# Replacements in an antibody Fv against ribosomal protein bS16

The target is small ribosomal subunit protein bS16 from Candidatus Tagabacteria.

Target sequence (residues cited without a prefix): MLKIRLQRVGRSKDPSFRLILTDSRKPPRSGKRLELLGSYDARRGSPQFKTERIKHWLSKGAQTSETANNLLVDAKIIEGKKKKVR

Starting Fv (heavy chain H: and light chain L:, each numbered sequentially): VH: QVHLVQSGAEVKEPGSSVTVSCKASGGTFGYVEISWVRQAPGQGLEWMGGIYIDDGYETSAQRFQGRVTFTADESTTTVYMDLSSLRSDDTAVYYCARSGDDDDDDDDGDYLNALASWGQGTLVTVSS VL: EIVMTQSPATLSLSSGERATLSCRASRSVSIMLAWYQQKPGQAPRLLIYDASKRATGFSARFAGSGSGTEFTLTISSLQSEDSAIYYCQQYFIVDNLTFGQGTKVEIK

Co-folded model of the target and the binder:
């Protein structure tokens, strides 16, 4: 199944994230990352999302991780309730 | 393997428009963004924008908004850049380039948003 | 807009020497930084992506490093075919990619 999730990058004192499309049914070692959908710097709070590409994949049944869902709701790309991240 | 072939050189009058085509072969089309980058003579590289072949989603650099339009024909895997209201400082080599590829077998291959494959370039000369 | 500044403008070295090219971003781009090599009359060629990952077809003599705002491209033993202009480019801002102005590497 296609999934939209976050990848943490920039591990020093300046962490940031990539929003990525993945196929969760692929073997973990070869888990394909199919598309970069955006980036954001949590310290600056300014996400850089490809809104229409994200909507395209959601319309194709892509699932979101809990953290990705919450970011997309905050960015007003999707409607819905934020999920507890745990 | 992705291969990008562009249309031939053009000579244009100021105020006119130009269309440059870029035909892609190889690779997958569902994830393919074609970017456009130009290079004026003796100058550096300037990103103009890009388009996804599968759904026509496009972005353009703010300095070209209103003058540049990208279109895609998925059936021929061809994208087009239309630049209007040409001026002499639009004289440049125009490149199409594709981000990402399926050829990389490590974990980071699918996340290449760097421009991995480039067309041969199209010289557009706007007469003074 | 993220401004990418490269230094030096020109780097003239002898064959076999170590070249060090610098790229500075006006704001953090995390690791979303690429390097391109461009020879006269040719399209640019992807050399480094994600700051440090080498593209297919380039030898281990080429190494990229850095994150955030400071990045370095190192060529450990210059050869005649390395004479080119090298550009850095950020892709952290997905709808406004920007390139540095380039560093020309010459073999004396």
């Amino acid at each position: 199944m296609l999934k939209i999730r976050l990848q943490r990058v920039g591990r020093s004192k300046d962490p940031s994230f990539r929003l990525i499309l993945t196929d969760s049914r692929k073997p973990p070692r070869s888990g394909k990352r199919l598309e970069l959908l955006g980036s954001y710097d949590a310290r600056r709070g300014s996400p850089q999302f490809k809104t229409e590409r994200i909507k395209h994949w959601l319309s194709k049944g892509a699932q979101t991780s809990e953290t990705a869902n919450n970011l997309l709701v905050d960015a007003k790309i999707i409607e819905g309730k934020k999920k507890k991240v745990r | 393997q992705v291969h990008l072939v562009q249309s031939g050189a053009e000579v244009k009058e100021p105020g006119s428009s130009v269309t440059v085509s870029c035909k892609a072969s190889g690779g997958t089309f569902g994830y393919v963004e074609i970017s456009w980058v130009r290079q004026a003579p003796g100058q550096g590289l300037e990103w103009m924008g890009g388009i996804y072949i599968d759904d026509g989603y496009e972005t353009s650099a703010q300095r070209f908004q209103g003058r540049v339009t990208f279109t895609a024909d998925e059936s021929t895997t061809t994208v087009y850049m239309d630049l209007s209201s040409l001026r002499s400082d639009d004289t440049a080599v125009y490149y199409c380039a594709r981000s990402g590829d399926d050829d990389d077998d490590d974990d980071d291959g699918d996340y290449l948003n760097a421009l991995a494959s480039w067309g041969q370039g199209t010289l557009v000369t706007v007469s003074s | 807009e993220i401004v990418m500044t490269q230094s030096p403008a020109t780097l003239s070295l002898s064959s076999g020497e170590r070249a060090t090219l610098s790229c500075r971003a006006s704001r953090s781009v995390s690791i979303m930084l690429a390097w391109y090599q461009q020879k006269p009359g040719q399209a640019p060629r992807l050399l480094i992506y994600d700051a440090s990952k080498r593209a297919t077809g380039f030898s281990a003599r080429f190494a990229g490093s850095g994150s955030g705002t400071e990045f370095t491209l190192t060529i450990s033993s210059l050869q005649s075919e390395d004479s080119a202009i090298y550009y850095c480019q950020q892709y952290f801002i997905v709808d406004n990619l920007t390139f540095g102005q380039g560093t020309k590497v010459e073999i004396k």

All structures and binding effects are computed rather than measured, and may be mistaken.

## H:Tyr52→Phe

Where H:Tyr52→Phe is made, the binder's predicted affinity is preserved. In CDR-H2, the tyrosine hydrogen-bonds to Glu35 and Lys50 and lies against Arg53. Phenylalanine lacks the hydroxyl and touches only Glu35. The pose shifts, breaking the salt bridges from H:Glu33 to Lys50 and from H:Asp54 to Arg53. A new hydrogen bond between L:Ser28 and Asp41 may partly compensate. The starting design remains the baseline.

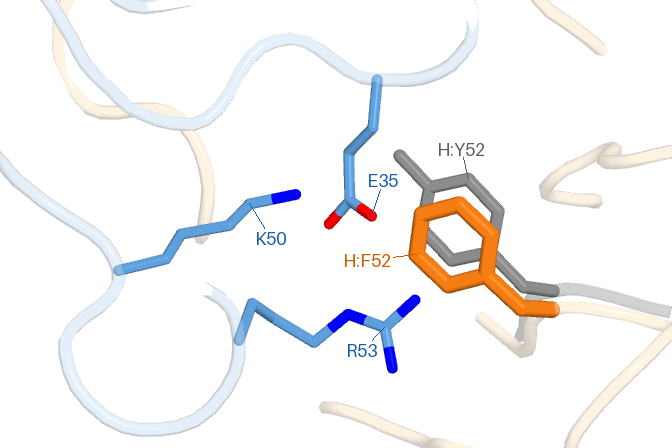
H:Tyr52→Phe with the old binder overlaid on the new pose, showing the old side chain in gray, the new in orange, and target residues Glu35, Lys50 and Arg53 in blue. Dashes in these pictures mark polar contacts in a single prediction; the description keeps to bonds found in a majority of the models.

## L:Ile93→Phe

L:Ile93→Phe is likely an improvement. Both side chains rest against Gln48 from CDR-L3, but the aromatic ring may offer this loop residue a broader surface. L:Phe92 now reaches Gln48 too, and L:Ser28 meets Arg44, although H:Tyr52 loses its hydrogen bond to Glu35. This candidate becomes the baseline.

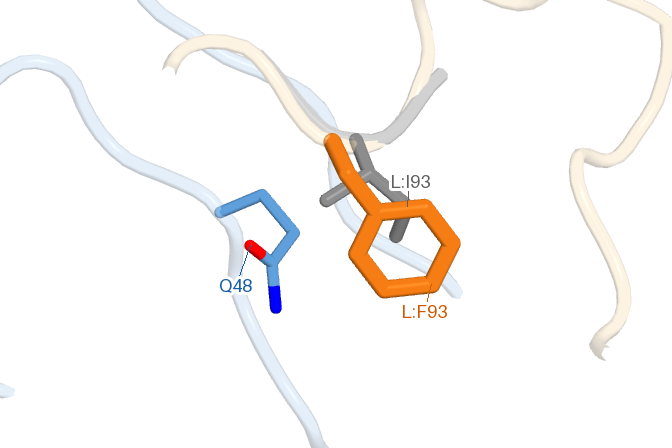
L:Ile93→Phe beside Gln48.

## H:Asp103→Ser/L:Phe93→Asn

The H:Asp103→Ser/L:Phe93→Asn variant is predicted to bind the target worse. Position H:103, in CDR-H3, makes no lasting contact with either side chain. L:Asn93 only grazes Gln48, and the contacts of L:Ser28 with Arg44 and L:Phe92 with Asp41 disappear. Loss of the ring is a plausible cause, though the replacements are not separated. Neither is kept.

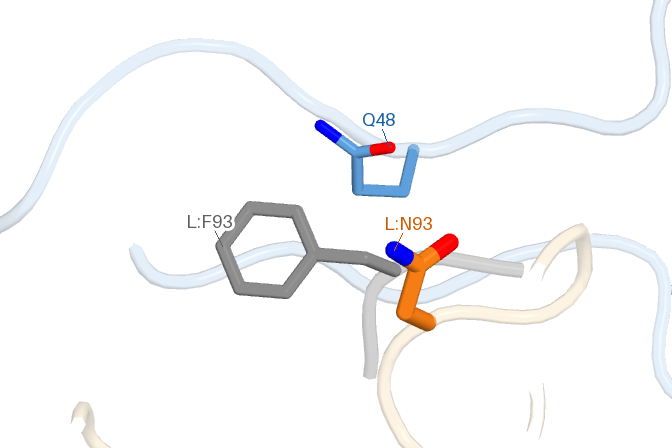
L:Phe93→Asn beside Gln48.

## H:Asp54→Asn

Where H:Asp54→Asn is made, computed affinity holds about level. The CDR-H2 aspartate forms a salt bridge with Arg53, whereas the neutral amide finds no steady partner. The bridge appears dispensable here, perhaps because neighbouring H:Asp55 also pairs with Arg53. The baseline is unchanged.

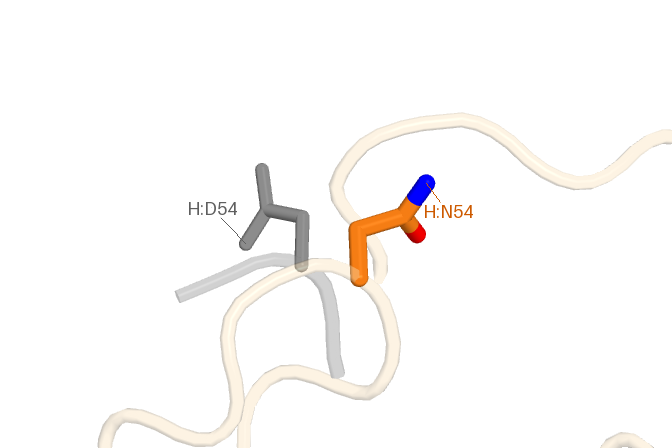
H:Asp54→Asn with the old binder overlaid on the new pose, with no target residue near enough to be drawn.

## H:Tyr57→Ile/H:Asp110→Arg

H:Tyr57→Ile/H:Asp110→Arg is likely a large improvement. In CDR-H2, the tyrosine touches Glu52, while isoleucine fits against both Glu52 and Arg53 on the target's helix. In CDR-H3, H:110 trades a salt bridge with Arg33 for contact with Gly31. Nearby, H:Asp55 gains a hydrogen bond to His56, and H:Tyr111 settles against Ile20 and Arg33.

A compact nonpolar side chain may suit the aliphatic parts of the helix residues, and removing the bridge may free H:Tyr111 to approach, but the individual contributions are unresolved. Both replacements enter the baseline.

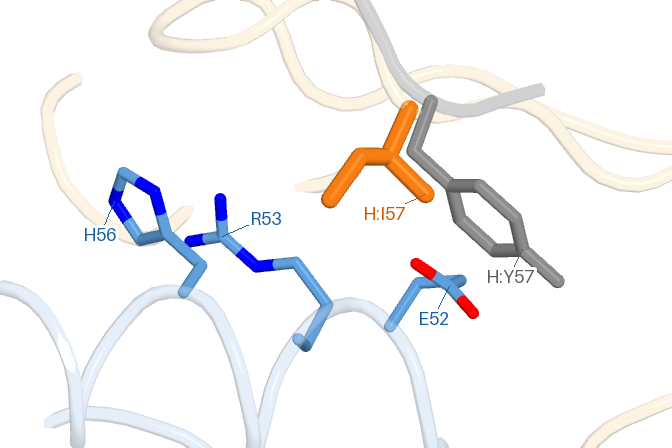
H:Tyr57→Ile beside Glu52, Arg53 and His56.

## H:Tyr52→Phe in the H:Ile57/H:Arg110 background

The H:Tyr52→Phe variant is now predicted to bind the target far worse. Phenylalanine contacts Glu35 and Arg53 but cannot keep the tyrosine's hydrogen bond to Lys50. Packing also lapses between H:Tyr31 and Leu21, H:Tyr111 and Ile20, and L:Met32 and Leu36. Since the same replacement is neutral in the starting design, its cost seems to depend on the surrounding interface. H:Tyr52 stays.

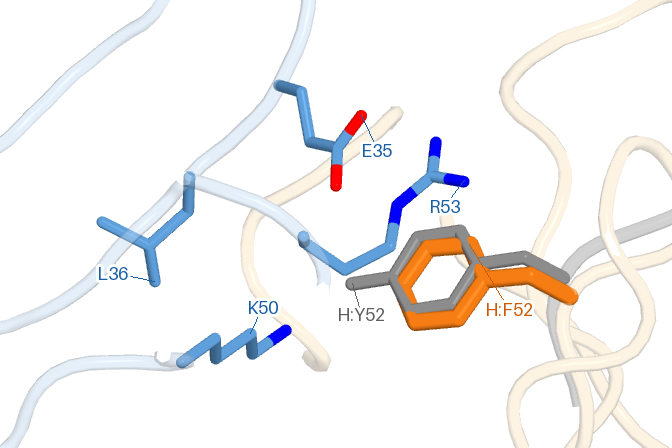
H:Tyr52→Phe beside Glu35, Leu36, Lys50 and Arg53.

## H:Ile57→Gln/H:Arg110→Asp

Where H:Ile57→Gln/H:Arg110→Asp is made, predicted affinity slips. Glutamine maintains contact with Glu52 and Arg53 and adds hydrogen bonding to their backbone. H:Asp110 leaves Gly31 and forms salt bridges with Arg18 and Arg33. However, H:Tyr111 loses Ile20, Arg33 and Leu34, suggesting that the added polar interactions do not repay the lost aromatic packing. The baseline stands.

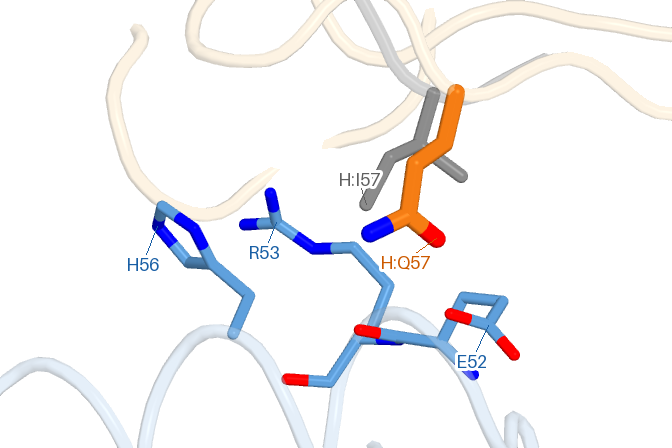
H:Ile57→Gln beside Glu52, Arg53 and His56.

## H:Tyr52→Asn/L:Ile31→Gly

H:Tyr52→Asn/L:Ile31→Gly is likely a major setback. In the baseline, H:Tyr52 engages Lys50 and Arg53, and L:Ile31 in CDR-L1 covers Val9. Both replacements remove nonpolar bulk, at separate parts of the interface. The candidate cannot be placed reliably on the target, so its contacts cannot be interpreted, and it is dropped.

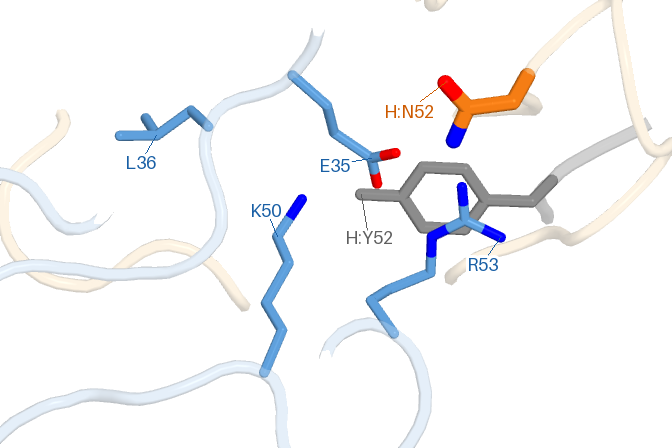
H:Tyr52→Asn with Glu35, Leu36, Lys50 and Arg53.

## H:Tyr31→Gly

The H:Tyr31→Gly variant is expected to bind the target much worse. This CDR-H1 ring lies on a hydrophobic patch formed by Leu21, Leu34 and Trp57. Glycine leaves the patch uncovered and only brushes Glu35 and Arg53, while H:Tyr111 loses Ile20. As a single replacement, it points to H:Tyr31 as an anchor, and the tyrosine is retained.

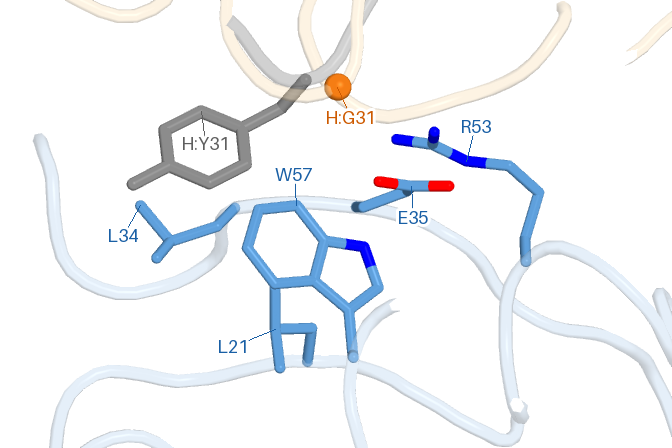
H:Tyr31→Gly beside Leu21, Leu34, Glu35, Arg53 and Trp57.

## H:Arg110→Asp/L:Phe93→Ser

Where H:Arg110→Asp/L:Phe93→Ser is made, modelled affinity falls sharply. H:Asp110 gives up Gly31 and this time scarcely reaches Arg33, while the small serine retains little of the ring's contact with Gln48. H:Tyr111 parts from Ile20, and L:Met32 from Leu36. The result echoes earlier losses involving these positions without apportioning the cost. Neither replacement is carried forward.

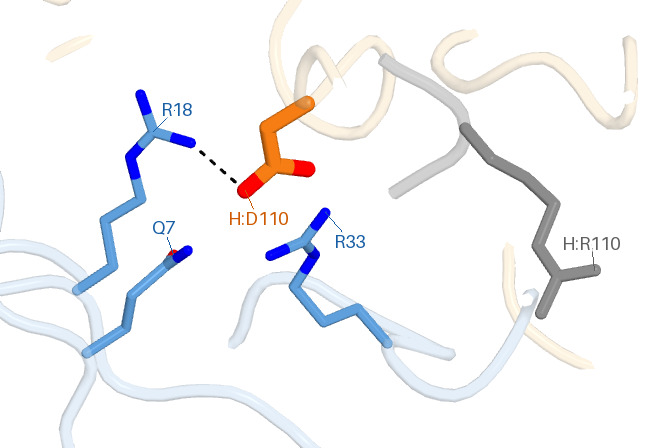
H:Arg110→Asp with the old binder overlaid on the new pose, beside Gln7, Arg18 and Arg33.

## H:Tyr52→Asp/L:Ser28→Gly

H:Tyr52→Asp/L:Ser28→Gly is likely a severe setback. No dependable pose emerges. L:Ser28, in CDR-L1, has only marginal contact with Arg44 in the baseline, so suspicion falls more on H:52. There, aspartate removes the ring that meets Arg53 and may bring a negative charge near Glu35. This remains an inference, and the baseline is unchanged.

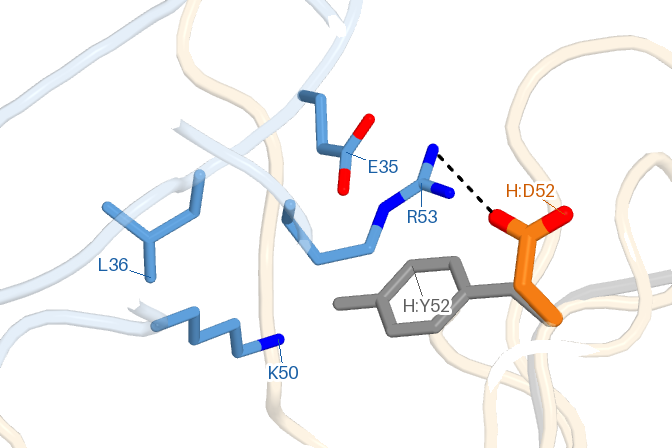
H:Tyr52→Asp with Glu35, Leu36, Lys50 and Arg53.

## H:Asp105→Asn/H:Asp108→Tyr

The H:Asp105→Asn/H:Asp108→Tyr variant is predicted to bind the target about as well. These CDR-H3 aspartates respectively graze Arg29 and form a salt bridge with Arg33, and neither new side chain makes a stable contact. H:Tyr111 loses Ile20 and Leu34, and L:Met32 loses Arg18. In possible compensation, H:Tyr31 gains Glu35 and the H:Gly30 backbone hydrogen-bonds to Arg53. The pair is not adopted.

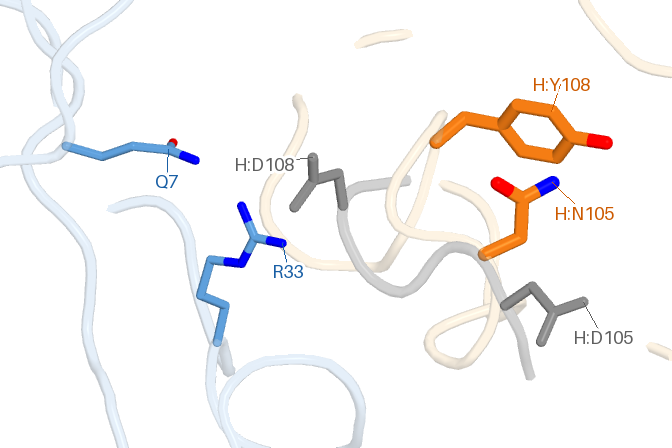
H:Asp105→Asn/H:Asp108→Tyr with Gln7 and Arg33.

## L:Tyr91→Ile/L:Asp95→Asn

Where L:Tyr91→Ile/L:Asp95→Asn is made in CDR-L3, predicted affinity climbs. L:91 only skims Leu36 before and after. L:Asp95 has no steady partner, whereas asparagine hydrogen-bonds to Lys50 and the backbone of Phe49. L:Val94 also gains contact with Phe49 and a backbone hydrogen bond to Lys50, and H:Tyr111 reaches Gln7. Meanwhile, H:Tyr52 gives up its bond to Lys50, and H:Tyr111 leaves Leu34.

An amide can donate as well as accept hydrogen bonds, which may suit this target loop, although a contribution from L:Ile91 cannot be excluded. Both replacements join the baseline.

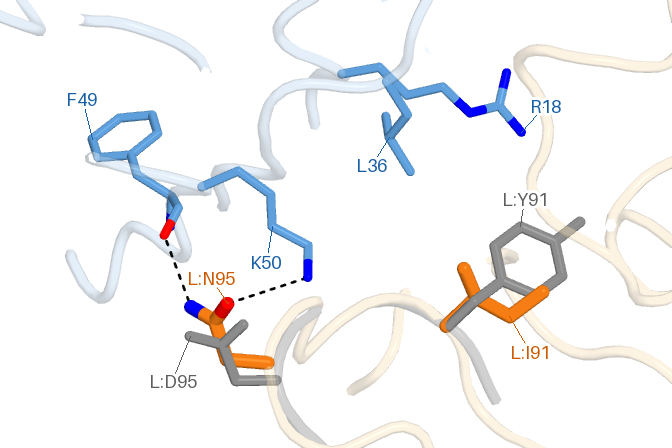
L:Tyr91→Ile/L:Asp95→Asn with Arg18, Leu36, Phe49 and Lys50.

## H:Tyr52→Val

H:Tyr52→Val is likely a setback. Valine touches Arg53, as tyrosine does, and H:Ile57 gains His56. However, H:Asp54 loses its salt bridge to Arg53, H:Asp55 its packing against that residue, and H:Tyr31 its contact with Leu21. Even without bonding to Lys50, the tyrosine may help position its neighbours, and it is kept.

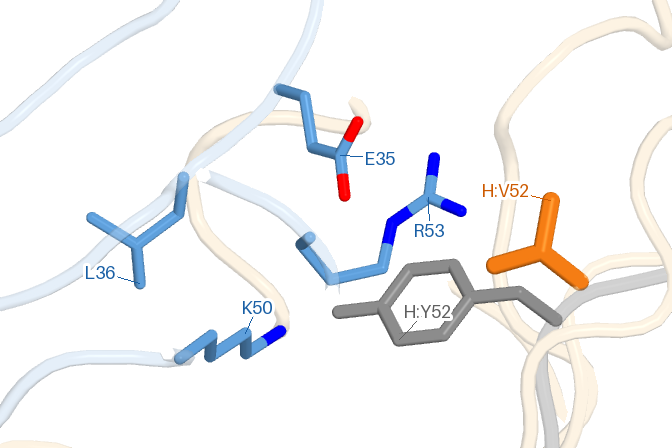
H:Tyr52→Val beside Glu35, Leu36, Lys50 and Arg53.

## H:Ile57→Tyr/H:Asn113→Arg

The H:Ile57→Tyr/H:Asn113→Arg variant is predicted to bind the target far worse. Tyrosine still meets Glu52 and Arg53, but H:113 in CDR-H3 loses its contact with Leu36. The pose shifts, H:Tyr31 leaves Leu21, and H:Asp55 loses its packing with Arg53 and its hydrogen bond to His56. Either larger side chain could displace the binder, and a long cation may be poorly suited beside a leucine. The baseline stands.

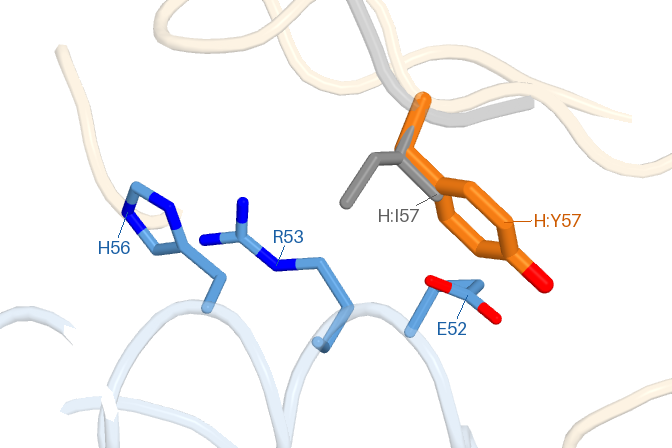
H:Ile57→Tyr beside Glu52, Arg53 and His56.

## Resulting design and target preferences

The best design carries H:Tyr57→Ile/H:Asp110→Arg/L:Tyr91→Ile/L:Ile93→Phe/L:Asp95→Asn. It is predicted to bind far better than the starting Fv, with a confidently modelled interface.

Final Fv: VH: QVHLVQSGAEVKEPGSSVTVSCKASGGTFGYVEISWVRQAPGQGLEWMGGIYIDDGIETSAQRFQGRVTFTADESTTTVYMDLSSLRSDDTAVYYCARSGDDDDDDDDGRYLNALASWGQGTLVTVSS VL: EIVMTQSPATLSLSSGERATLSCRASRSVSIMLAWYQQKPGQAPRLLIYDASKRATGFSARFAGSGSGTEFTLTISSLQSEDSAIYYCQQIFFVNNLTFGQGTKVEIK

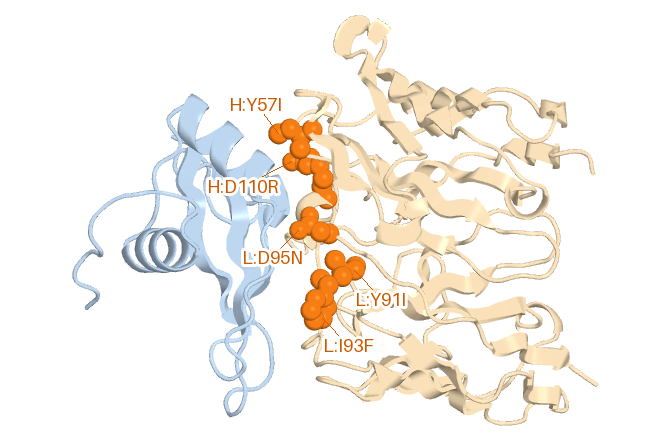
The final complex, with the target in pale blue, the binder in pale orange and side chains that differ from the start as orange spheres.

The predictions favor aromatic side chains at H:31, over Leu21, Leu34 and Trp57, and at L:93, against Gln48. They also favor tyrosine at H:52 beside Arg53, where no alternative tried does better. Supported only as pairs are compact H:Ile57 against the helix with H:Arg110, and L:Ile91 with the L:Asn95 amide at Phe49 and Lys50. The accompanying contact of H:Tyr111 with Gln7, Ile20 and Arg33 appears useful, though that residue is never replaced.

Charge pairing alone is a poor guide, since the salt bridges of H:Asp54 and H:Asp108 can be lost at little predicted cost, and both candidates restoring H:Asp110 fare worse. The predictions argue against shrinking H:Tyr31 or H:Tyr52 and, less directly, against small polar residues at L:93 or enlarging H:57 and H:113 together.